An arginine sits in the middle of a largely hydrophobic helical stretch of this target, a YqcC-like domain-containing protein from Marinobacterium. The starting nanobody was modelled lying across that stretch and the loops beside it. Every verdict on binding here came from a prediction, as did every structure; nothing was measured.

The target sequence: MTPAQQILPILMDIEREMRALELWSESMPDAEALMSQQPFCIDTLDFHEWVQWLLLPRLQHIVLEQLPLPESCSVAPMAEEAFKQISDDTGCLLQLLEELDRAVTDAS

The starting nanobody: EVQLVESGGGVVQPGRSLRLSCAASGFTLVDYRMHWVRQAPGKGLEWIGNILLPWLTKYNPSLKSLVTISRDDSTNTLYLQMNSLRAEDTAIYYCAKGERDGFTSKGSGGLDYWGKGTLVTVSS

In silico complex, binder last:
């Protein structure tokens, strides 16, 4: 199974789950916020905004352009901490992010 | 090894446009923030702008109407398009690699790699 065949379905499932949890926005953050130099744009974005506008589009770009995958991906630990503030059940979303971390890291 | 090789400089007449290239090897552009910087004779470094993803760029406000940064991730090449060149745009132009890993909380302090630069001379 190619990296694209493994990773793209996970990205689509993450978007679907984020929409179901109302963590998906139609309004793109300012470019300055998206270009923060802090890990996960922690100073300018909520974690789910970073996922929507940076993580998912970047990985989609990498996979569709057949570019080399990052050497490692470790998004799920940060997601677990960030989602503690969300009253809805985020377990499925966390599992999908764990699957993404493994798929990217193993394929790299 | 990380290498950045700028090209496309030379002598150009005022009012002309010029596109500089930066060929990167030893790393993948899509994983890093890339910068263009220039240094005019006898002056300090001036930041031109950077690019994080093909659709995410930021520019020095004083230059934003004159320059465009782009890149081709499939050829691992960064570009700087400059328009309506003036004598004050005479400088050595450098591309630089920022260090950023957006897929992990782990960071290694920023370490910029710089190319050797390409000279642009705007002269009538």
């Amino acid at each position: 199974m190619t990296p694209a065949q493994q990773i793209l379905p996970i990205l689509m499932d993450i978007e679907r789950e984020m929409r179901a949890l109302e963590l998906w926005s139609e309004s793109m953050p300012d470019a300055e916020a998206l270009m923060s130099q802090q890990p996960f744009c922690i100073d300018t974005l909520d974690f789910h905004e970073w996922v929507q506008w940076l993580l998912l589009p970047r990985l989609q770009h990498i996979v569709l352009e057949q570019l080399p995958l990052p050497e490692s991906c470790s998004v799920a630990p940060m997601a677990e901490e960030a989602f503690k503030q969300i009253s809805d059940d985020t377990g499925c979303l966390l599992q999908l992010l764990e699957e993404l971390d493994r798929a990217v890291t193993d394929a790299s | 090894e990380v290498q950045l090789v700028e090209s496309g400089g030379g002598v150009v007449q005022p009012g002309r446009s010029l596109r500089l290239s930066c060929a990167a090897s030893g790393f993948t552009l899509v994983d890093y923030r890339m910068h263009w910087v220039r240094q005019a004779p006898g002056k300090g470094l001036e930041w031109i702008g950077n690019i994080l993803l093909p659709w995410l760029t930021k520019y020095n406000p004083s230059l934003k109407s004159l320059v465009t940064i782009s890149r081709d991730d499939s050829t691992n090449t960064l570009y700087l398009q400059m328009n309506s060149l003036r004598a004050e745009d005479t400088a050595i132009y450098y591309c630089a690699k920022g260090e950023r890993d957006g897929f992990t909380s782990k960071g290694s302090g920023g370490l910029d790699y710089w190319g050797k630069g390409t000279l642009v001379t705007v002269s009538s």

Numbering is sequential along each chain and follows no antibody scheme. In the starting model, the binder's Leu53 in CDR2 and Phe103 in CDR3 both leaned on that arginine, target Arg58. Phe103 also lay against target Leu55, Leu59, Pro70 and Cys73, and made a main-chain hydrogen bond with target Ser74. From CDR1, Arg33 hydrogen-bonded to the backbone of target Met35 and Ser36.

The first round tried Pro54His, after which the binder was predicted to hold the target far more loosely than the incumbent, the best design so far. The CDR2 proline had rested against target His61, and with histidine there was no reliable placement of the binder. Proline restrains the backbone, so the mutation may have cost the loop its shape as well as a contact.

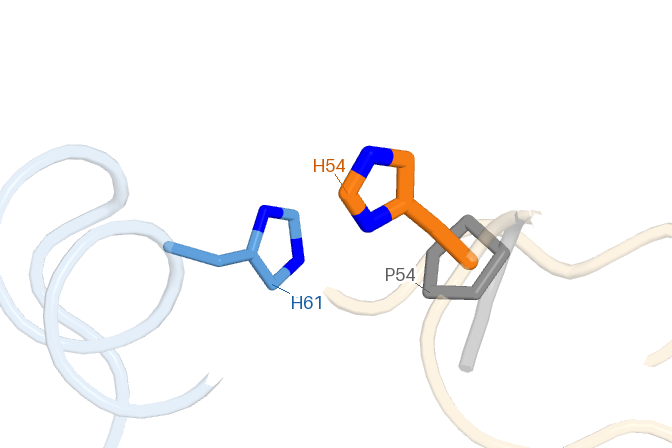
Pro54His beside target His61, with the old side chain in gray, the new one in orange and the target in blue. In every panel, a dashed line is a polar contact in that particular model; the description keeps to bonds found in a majority of the models.

Ile51Leu, in round two, was predicted to be detrimental to binding. This CDR2 isoleucine only grazed target Met35, yet the leucine variant could not be docked convincingly. So faint a contact does not explain the loss; the β-branched side chain perhaps supported the loop from within.

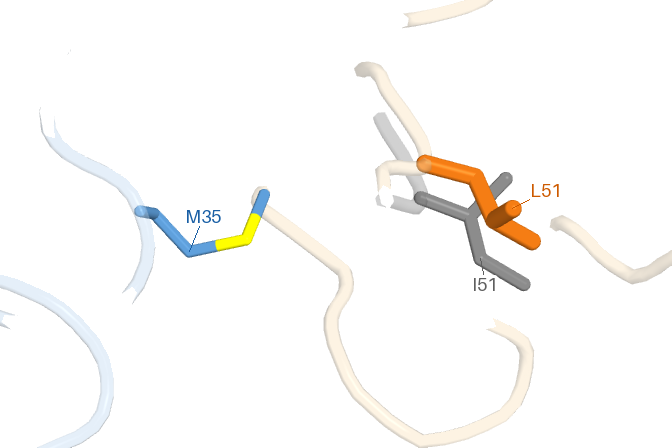
Ile51Leu with target Met35.

Predicted binding strength for the Ser105Thr variant seemed about level with the incumbent's, and serine stayed. Both side chains at this CDR3 position lay against target Phe40, so the extra methyl group apparently added little.

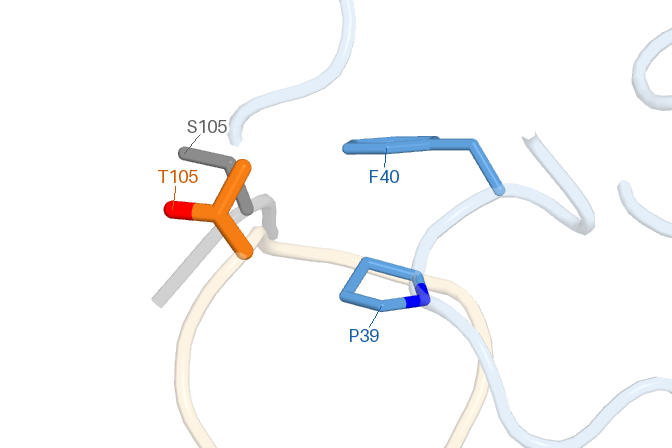
Ser105Thr with target Pro39 and Phe40.

The complex bearing Arg100Trp, from round four, was computed to be looser than the incumbent's. The CDR3 arginine had no persistent contact with the target, and tryptophan left the binding mode uncertain. No lost contact accounts for this, though the large indole may have been hard to accommodate.

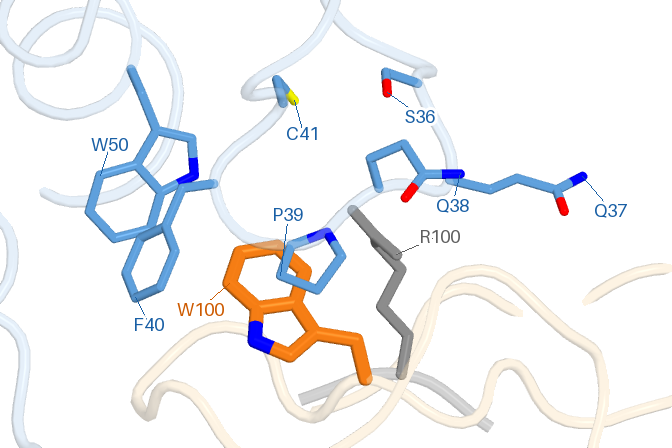
Arg100Trp with the target loop from Ser36 to Cys41 and target Trp50.

As far as predicted binding went, Val30Lys was severely detrimental. Valine in CDR1 had nestled against target Ile62 and Leu67, whereas the lysine variant found no dependable position. A long, charged side chain probably suited that greasy patch poorly, since it would shed water without gaining a partner for its charge.

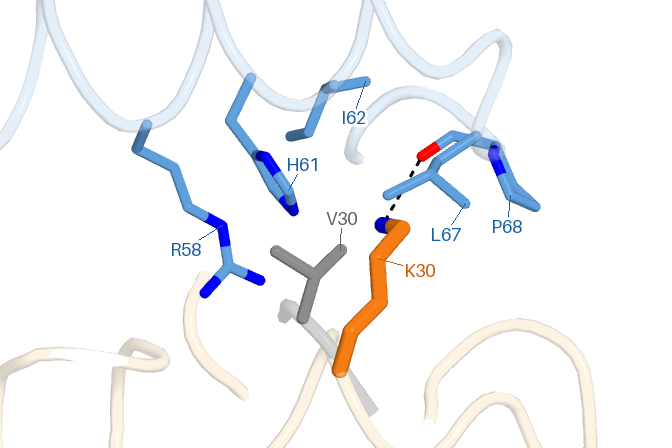
Val30Lys with target Arg58, His61, Ile62, Leu67 and Pro68.

In round six, the Thr57Ile + Thr104Val form was expected to grip the target about as tightly as the incumbent, and was not kept. Binder position 57 skimmed target Met35 with either residue, while position 104 gave up its glancing contacts with target Phe40 and Ser74. Next door, binder Phe103 traded target Cys73 for Trp50. Neither threonine hydroxyl looked essential, although opposing effects could have cancelled.

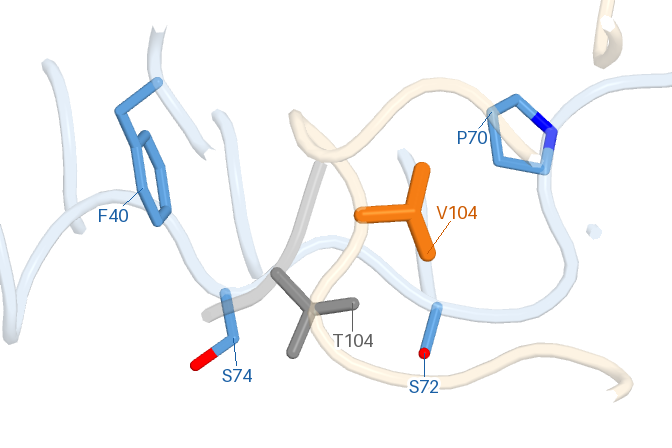
Thr104Val with target Phe40, Pro70, Ser72 and Ser74.

After Trp55Tyr, the binder's modelled hold was much looser than the incumbent's. The CDR2 tryptophan had covered target Pro57 and His61, a helical turn apart, and tyrosine gave no well-defined complex. Being aromatic was apparently not enough; spanning both residues may take the breadth of an indole.

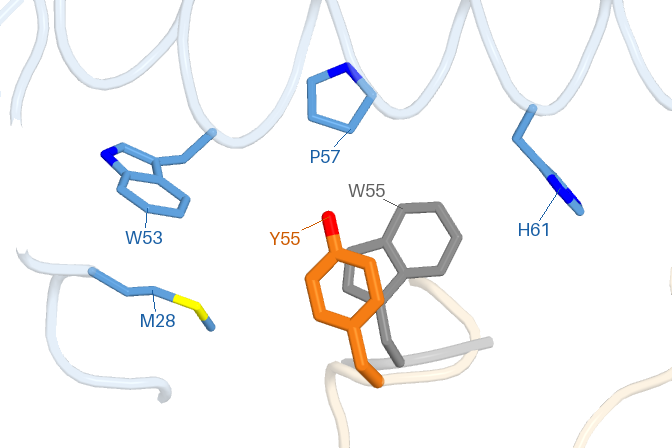
Trp55Tyr with target Met28, Trp53, Pro57 and His61.

Applied to the neighbouring residue, Leu56Tyr was predicted to harm binding. Leucine had fitted against target Leu34 and Met35, but with tyrosine the binder's placement became doubtful. This spot seemed to prefer an aliphatic side chain to a longer, rigid ring with a polar tip.

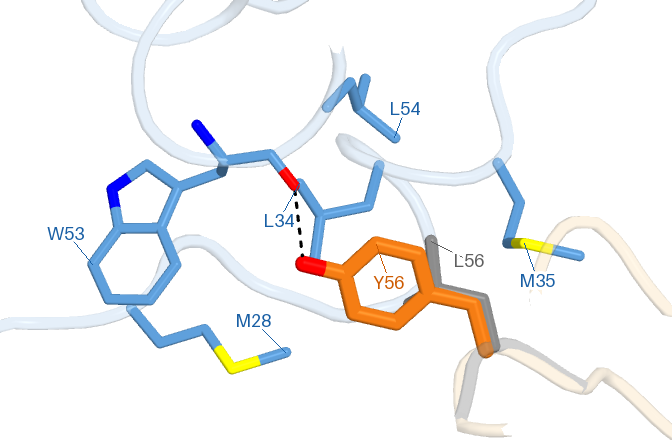
Leu56Tyr with target Met28, Leu34, Met35, Trp53 and Leu54.

For Arg100Tyr, in round nine, computed binding strength seemed roughly level with the incumbent's, and arginine remained. Where arginine had no regular partner, tyrosine met target Gln38 and Pro39 and hydrogen-bonded to the backbone of Phe40. Elsewhere, the backbone of binder Asp31 gained a hydrogen bond to target Arg58. Binder Arg33 moved a hydrogen bond from the backbone of target Met35 to that of Leu34, and leaned on Met35 instead of Gln37, while binder Trp55 lost target His61. The gains and losses plausibly balanced. Unlike tryptophan, this smaller ring was tolerated.

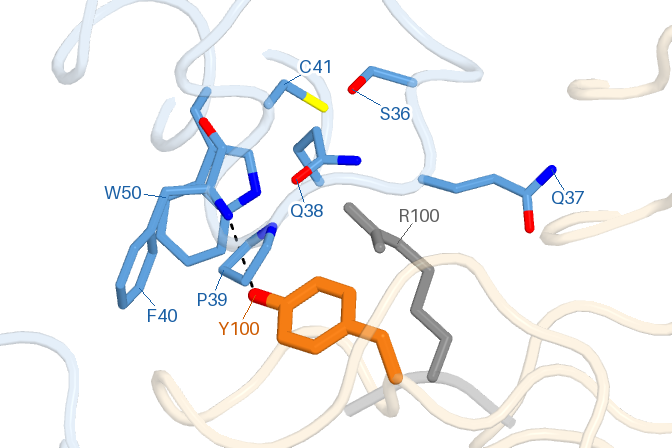
Arg100Tyr with target Ser36 through Cys41 and Trp50.

With Leu52Asp + Leu53Glu, the predicted complex was far looser than with the incumbent. The two leucines had touched target Met35 and Arg58 respectively, and the acidic pair yielded no credible arrangement. Glutamate beside arginine looks attractive on paper, but any attraction was probably outweighed by lost hydrophobic contact and the cost of burying carboxylates. The blame cannot be divided between the two mutations.

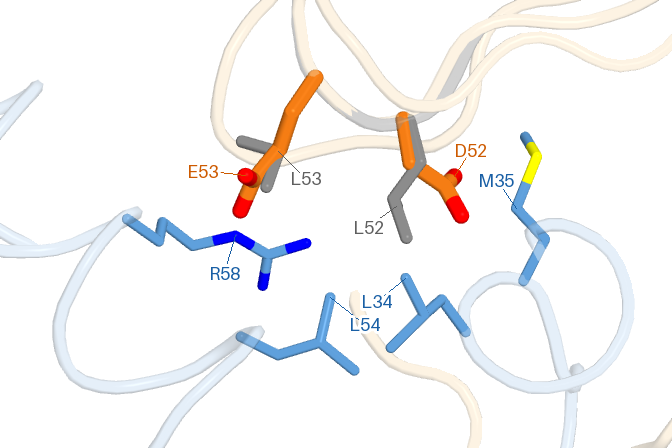
Leu52Asp + Leu53Glu laid onto the earlier design's pose, with target Leu34, Met35, Leu54 and Arg58.

For modelled binding, Gly98Ser in round eleven was beneficial, and this variant replaced the starting design as the incumbent. Neither glycine nor serine made a lasting contact with the target, so the contacts offer no explanation. Serine may have steadied the base of CDR3 by narrowing the conformations open to its backbone.

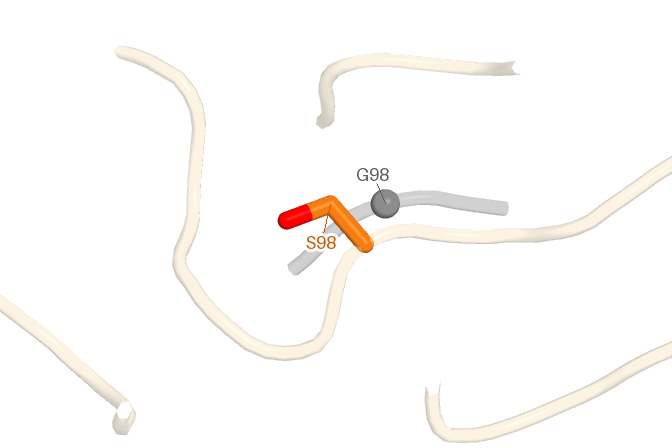
Gly98Ser, with no target residue near enough to be drawn.

The Gly102Phe form of that new incumbent was predicted to grip the target more tightly, and was carried forward. Glycine had offered the target nothing consistent, whereas the phenyl ring settled among target Trp50, Leu54, Leu55 and Arg58. Binder Thr104 also picked up target Ser72. The ring most likely filled a vacant hydrophobic hollow, walled by an indole, two leucines and the long arginine side chain.

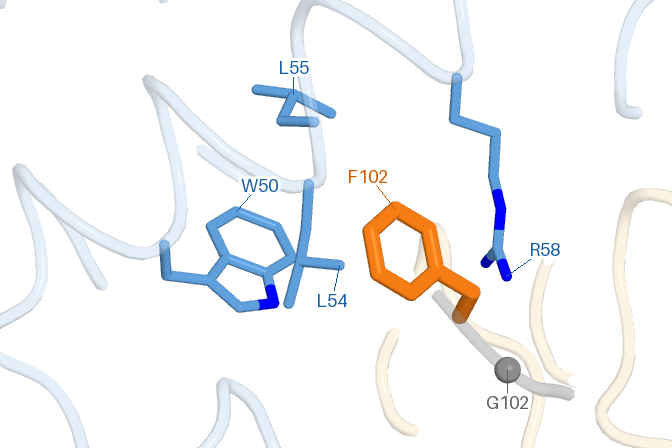
Gly102Phe with target Trp50, Leu54, Leu55 and Arg58.

After Gly109Pro, the binder was expected to hold on more loosely than the incumbent, so glycine was retained. Both residues merely brushed target Gln37. With the contacts unchanged, the cost presumably lay within CDR3, which may need a backbone conformation that proline cannot adopt.

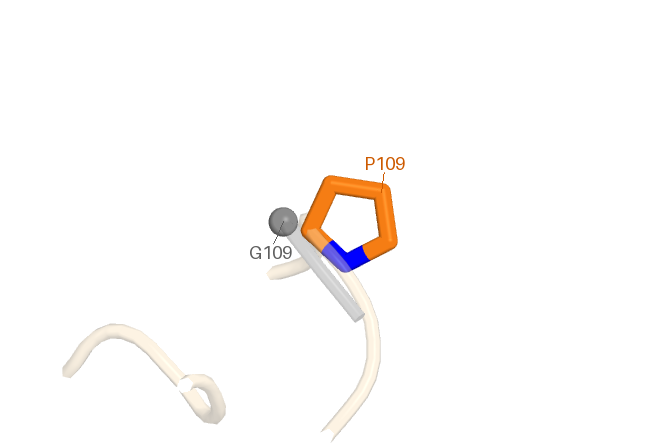
Gly109Pro, with no target residue close enough to be shown.

In round fourteen, Ser105Gly was predicted to benefit binding, and it joined the incumbent. Serine had sat against target Phe40, while glycine only skirted Pro39 and Phe40, so the gain came with less direct contact. Since threonine had been neutral here in the earlier background, side-chain contact seemed to matter little, and glycine may have let the loop turn with less strain.

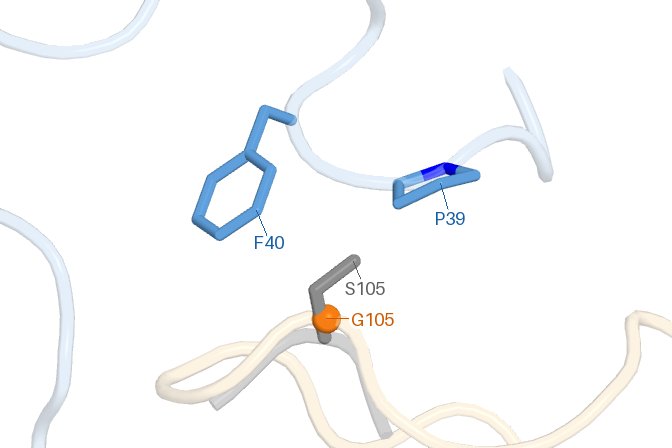
Ser105Gly with target Pro39 and Phe40.

Computed binding strength for Leu52Ile + Lys58Gly seemed higher than the incumbent's, and both mutations were kept. Binder Leu52 had by then been touching target Met35 and Arg58, and isoleucine retained only Met35. Binder Lys58 had formed a salt bridge with target Glu32, which glycine exchanged for a faint touch on Met35. That bridge was evidently dispensable in this pairing, but the contacts do not explain the gain, and neither mutation can be credited alone.

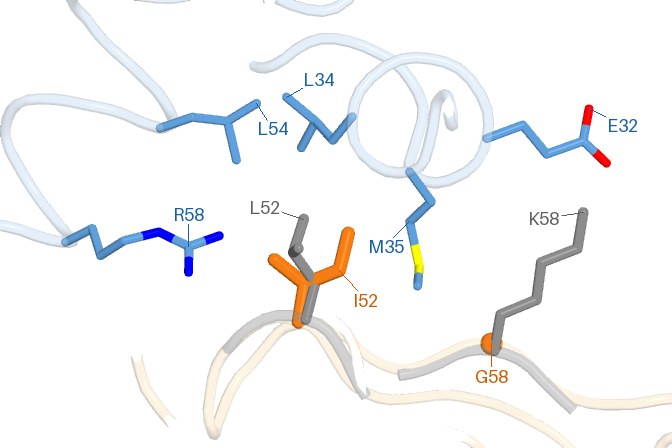
Leu52Ile + Lys58Gly with target Glu32, Leu34, Met35, Leu54 and Arg58.

The complex bearing Thr57Pro + Phe102Leu was predicted to be far looser than the incumbent's, and the pair was dropped. Leucine at binder position 102 reached only target Arg58, abandoning Trp50, Leu54 and Leu55. Proline at binder position 57 grazed target Met35 as threonine had, but the adjacent Leu56 lost its contact with that methionine. An emptied hollow and a distorted CDR2 could each have contributed.

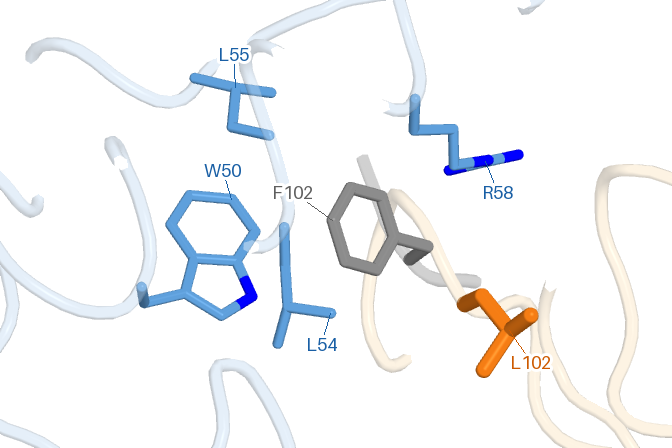
Phe102Leu with target Trp50, Leu54, Leu55 and Arg58.

The best design overall was therefore the one from round fifteen, carrying Leu52Ile + Lys58Gly + Gly98Ser + Gly102Phe + Ser105Gly. It was predicted to bind far better than the starting nanobody, and its interface was modelled with confidence.

Its sequence: EVQLVESGGGVVQPGRSLRLSCAASGFTLVDYRMHWVRQAPGKGLEWIGNIILPWLTGYNPSLKSLVTISRDDSTNTLYLQMNSLRAEDTAIYYCAKSERDFFTGKGSGGLDYWGKGTLVTVSS

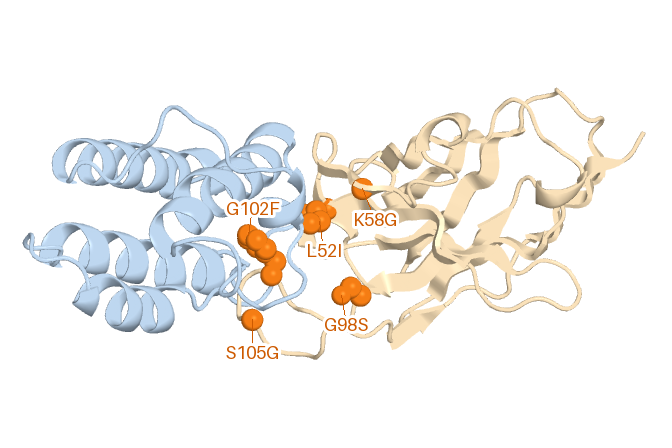
The whole final complex, with the target in pale blue, the binder in pale orange and the side chains that differ from the start as orange spheres.

Against this target, the predictions favored a binder that surrounds target Arg58 with well-fitted hydrophobic side chains. In CDR3, that meant Phe102 against target Trp50, Leu54 and Leu55, with Phe103 beside it reaching target Leu59, Ile62 and Pro70. In CDR2, it meant Pro54 and Trp55 over target His61, and aliphatic residues at binder positions 52, 53 and 56 facing target Leu34, Met35 and Arg58. CDR1 supplied a compact, nonpolar Val30 for target Ile62 and Leu67. Hydrogen bonds from binder Arg33 to the target backbone and from framework Asp73 to target His61 were present in both the starting and final models, though these residues, like Phe103, were never mutated. Where the binder made little contact, the predictions favored serine at 98 and glycine at 105 and 109, along with glycine at 58 when paired with Ile52. They disfavored lysine at binder position 30, an acidic pair at 52 and 53, histidine at 54, tyrosine at 55 or 56, tryptophan at 100, proline at 109, proline at 57 together with leucine at 102, and even the modest change from isoleucine to leucine at 51.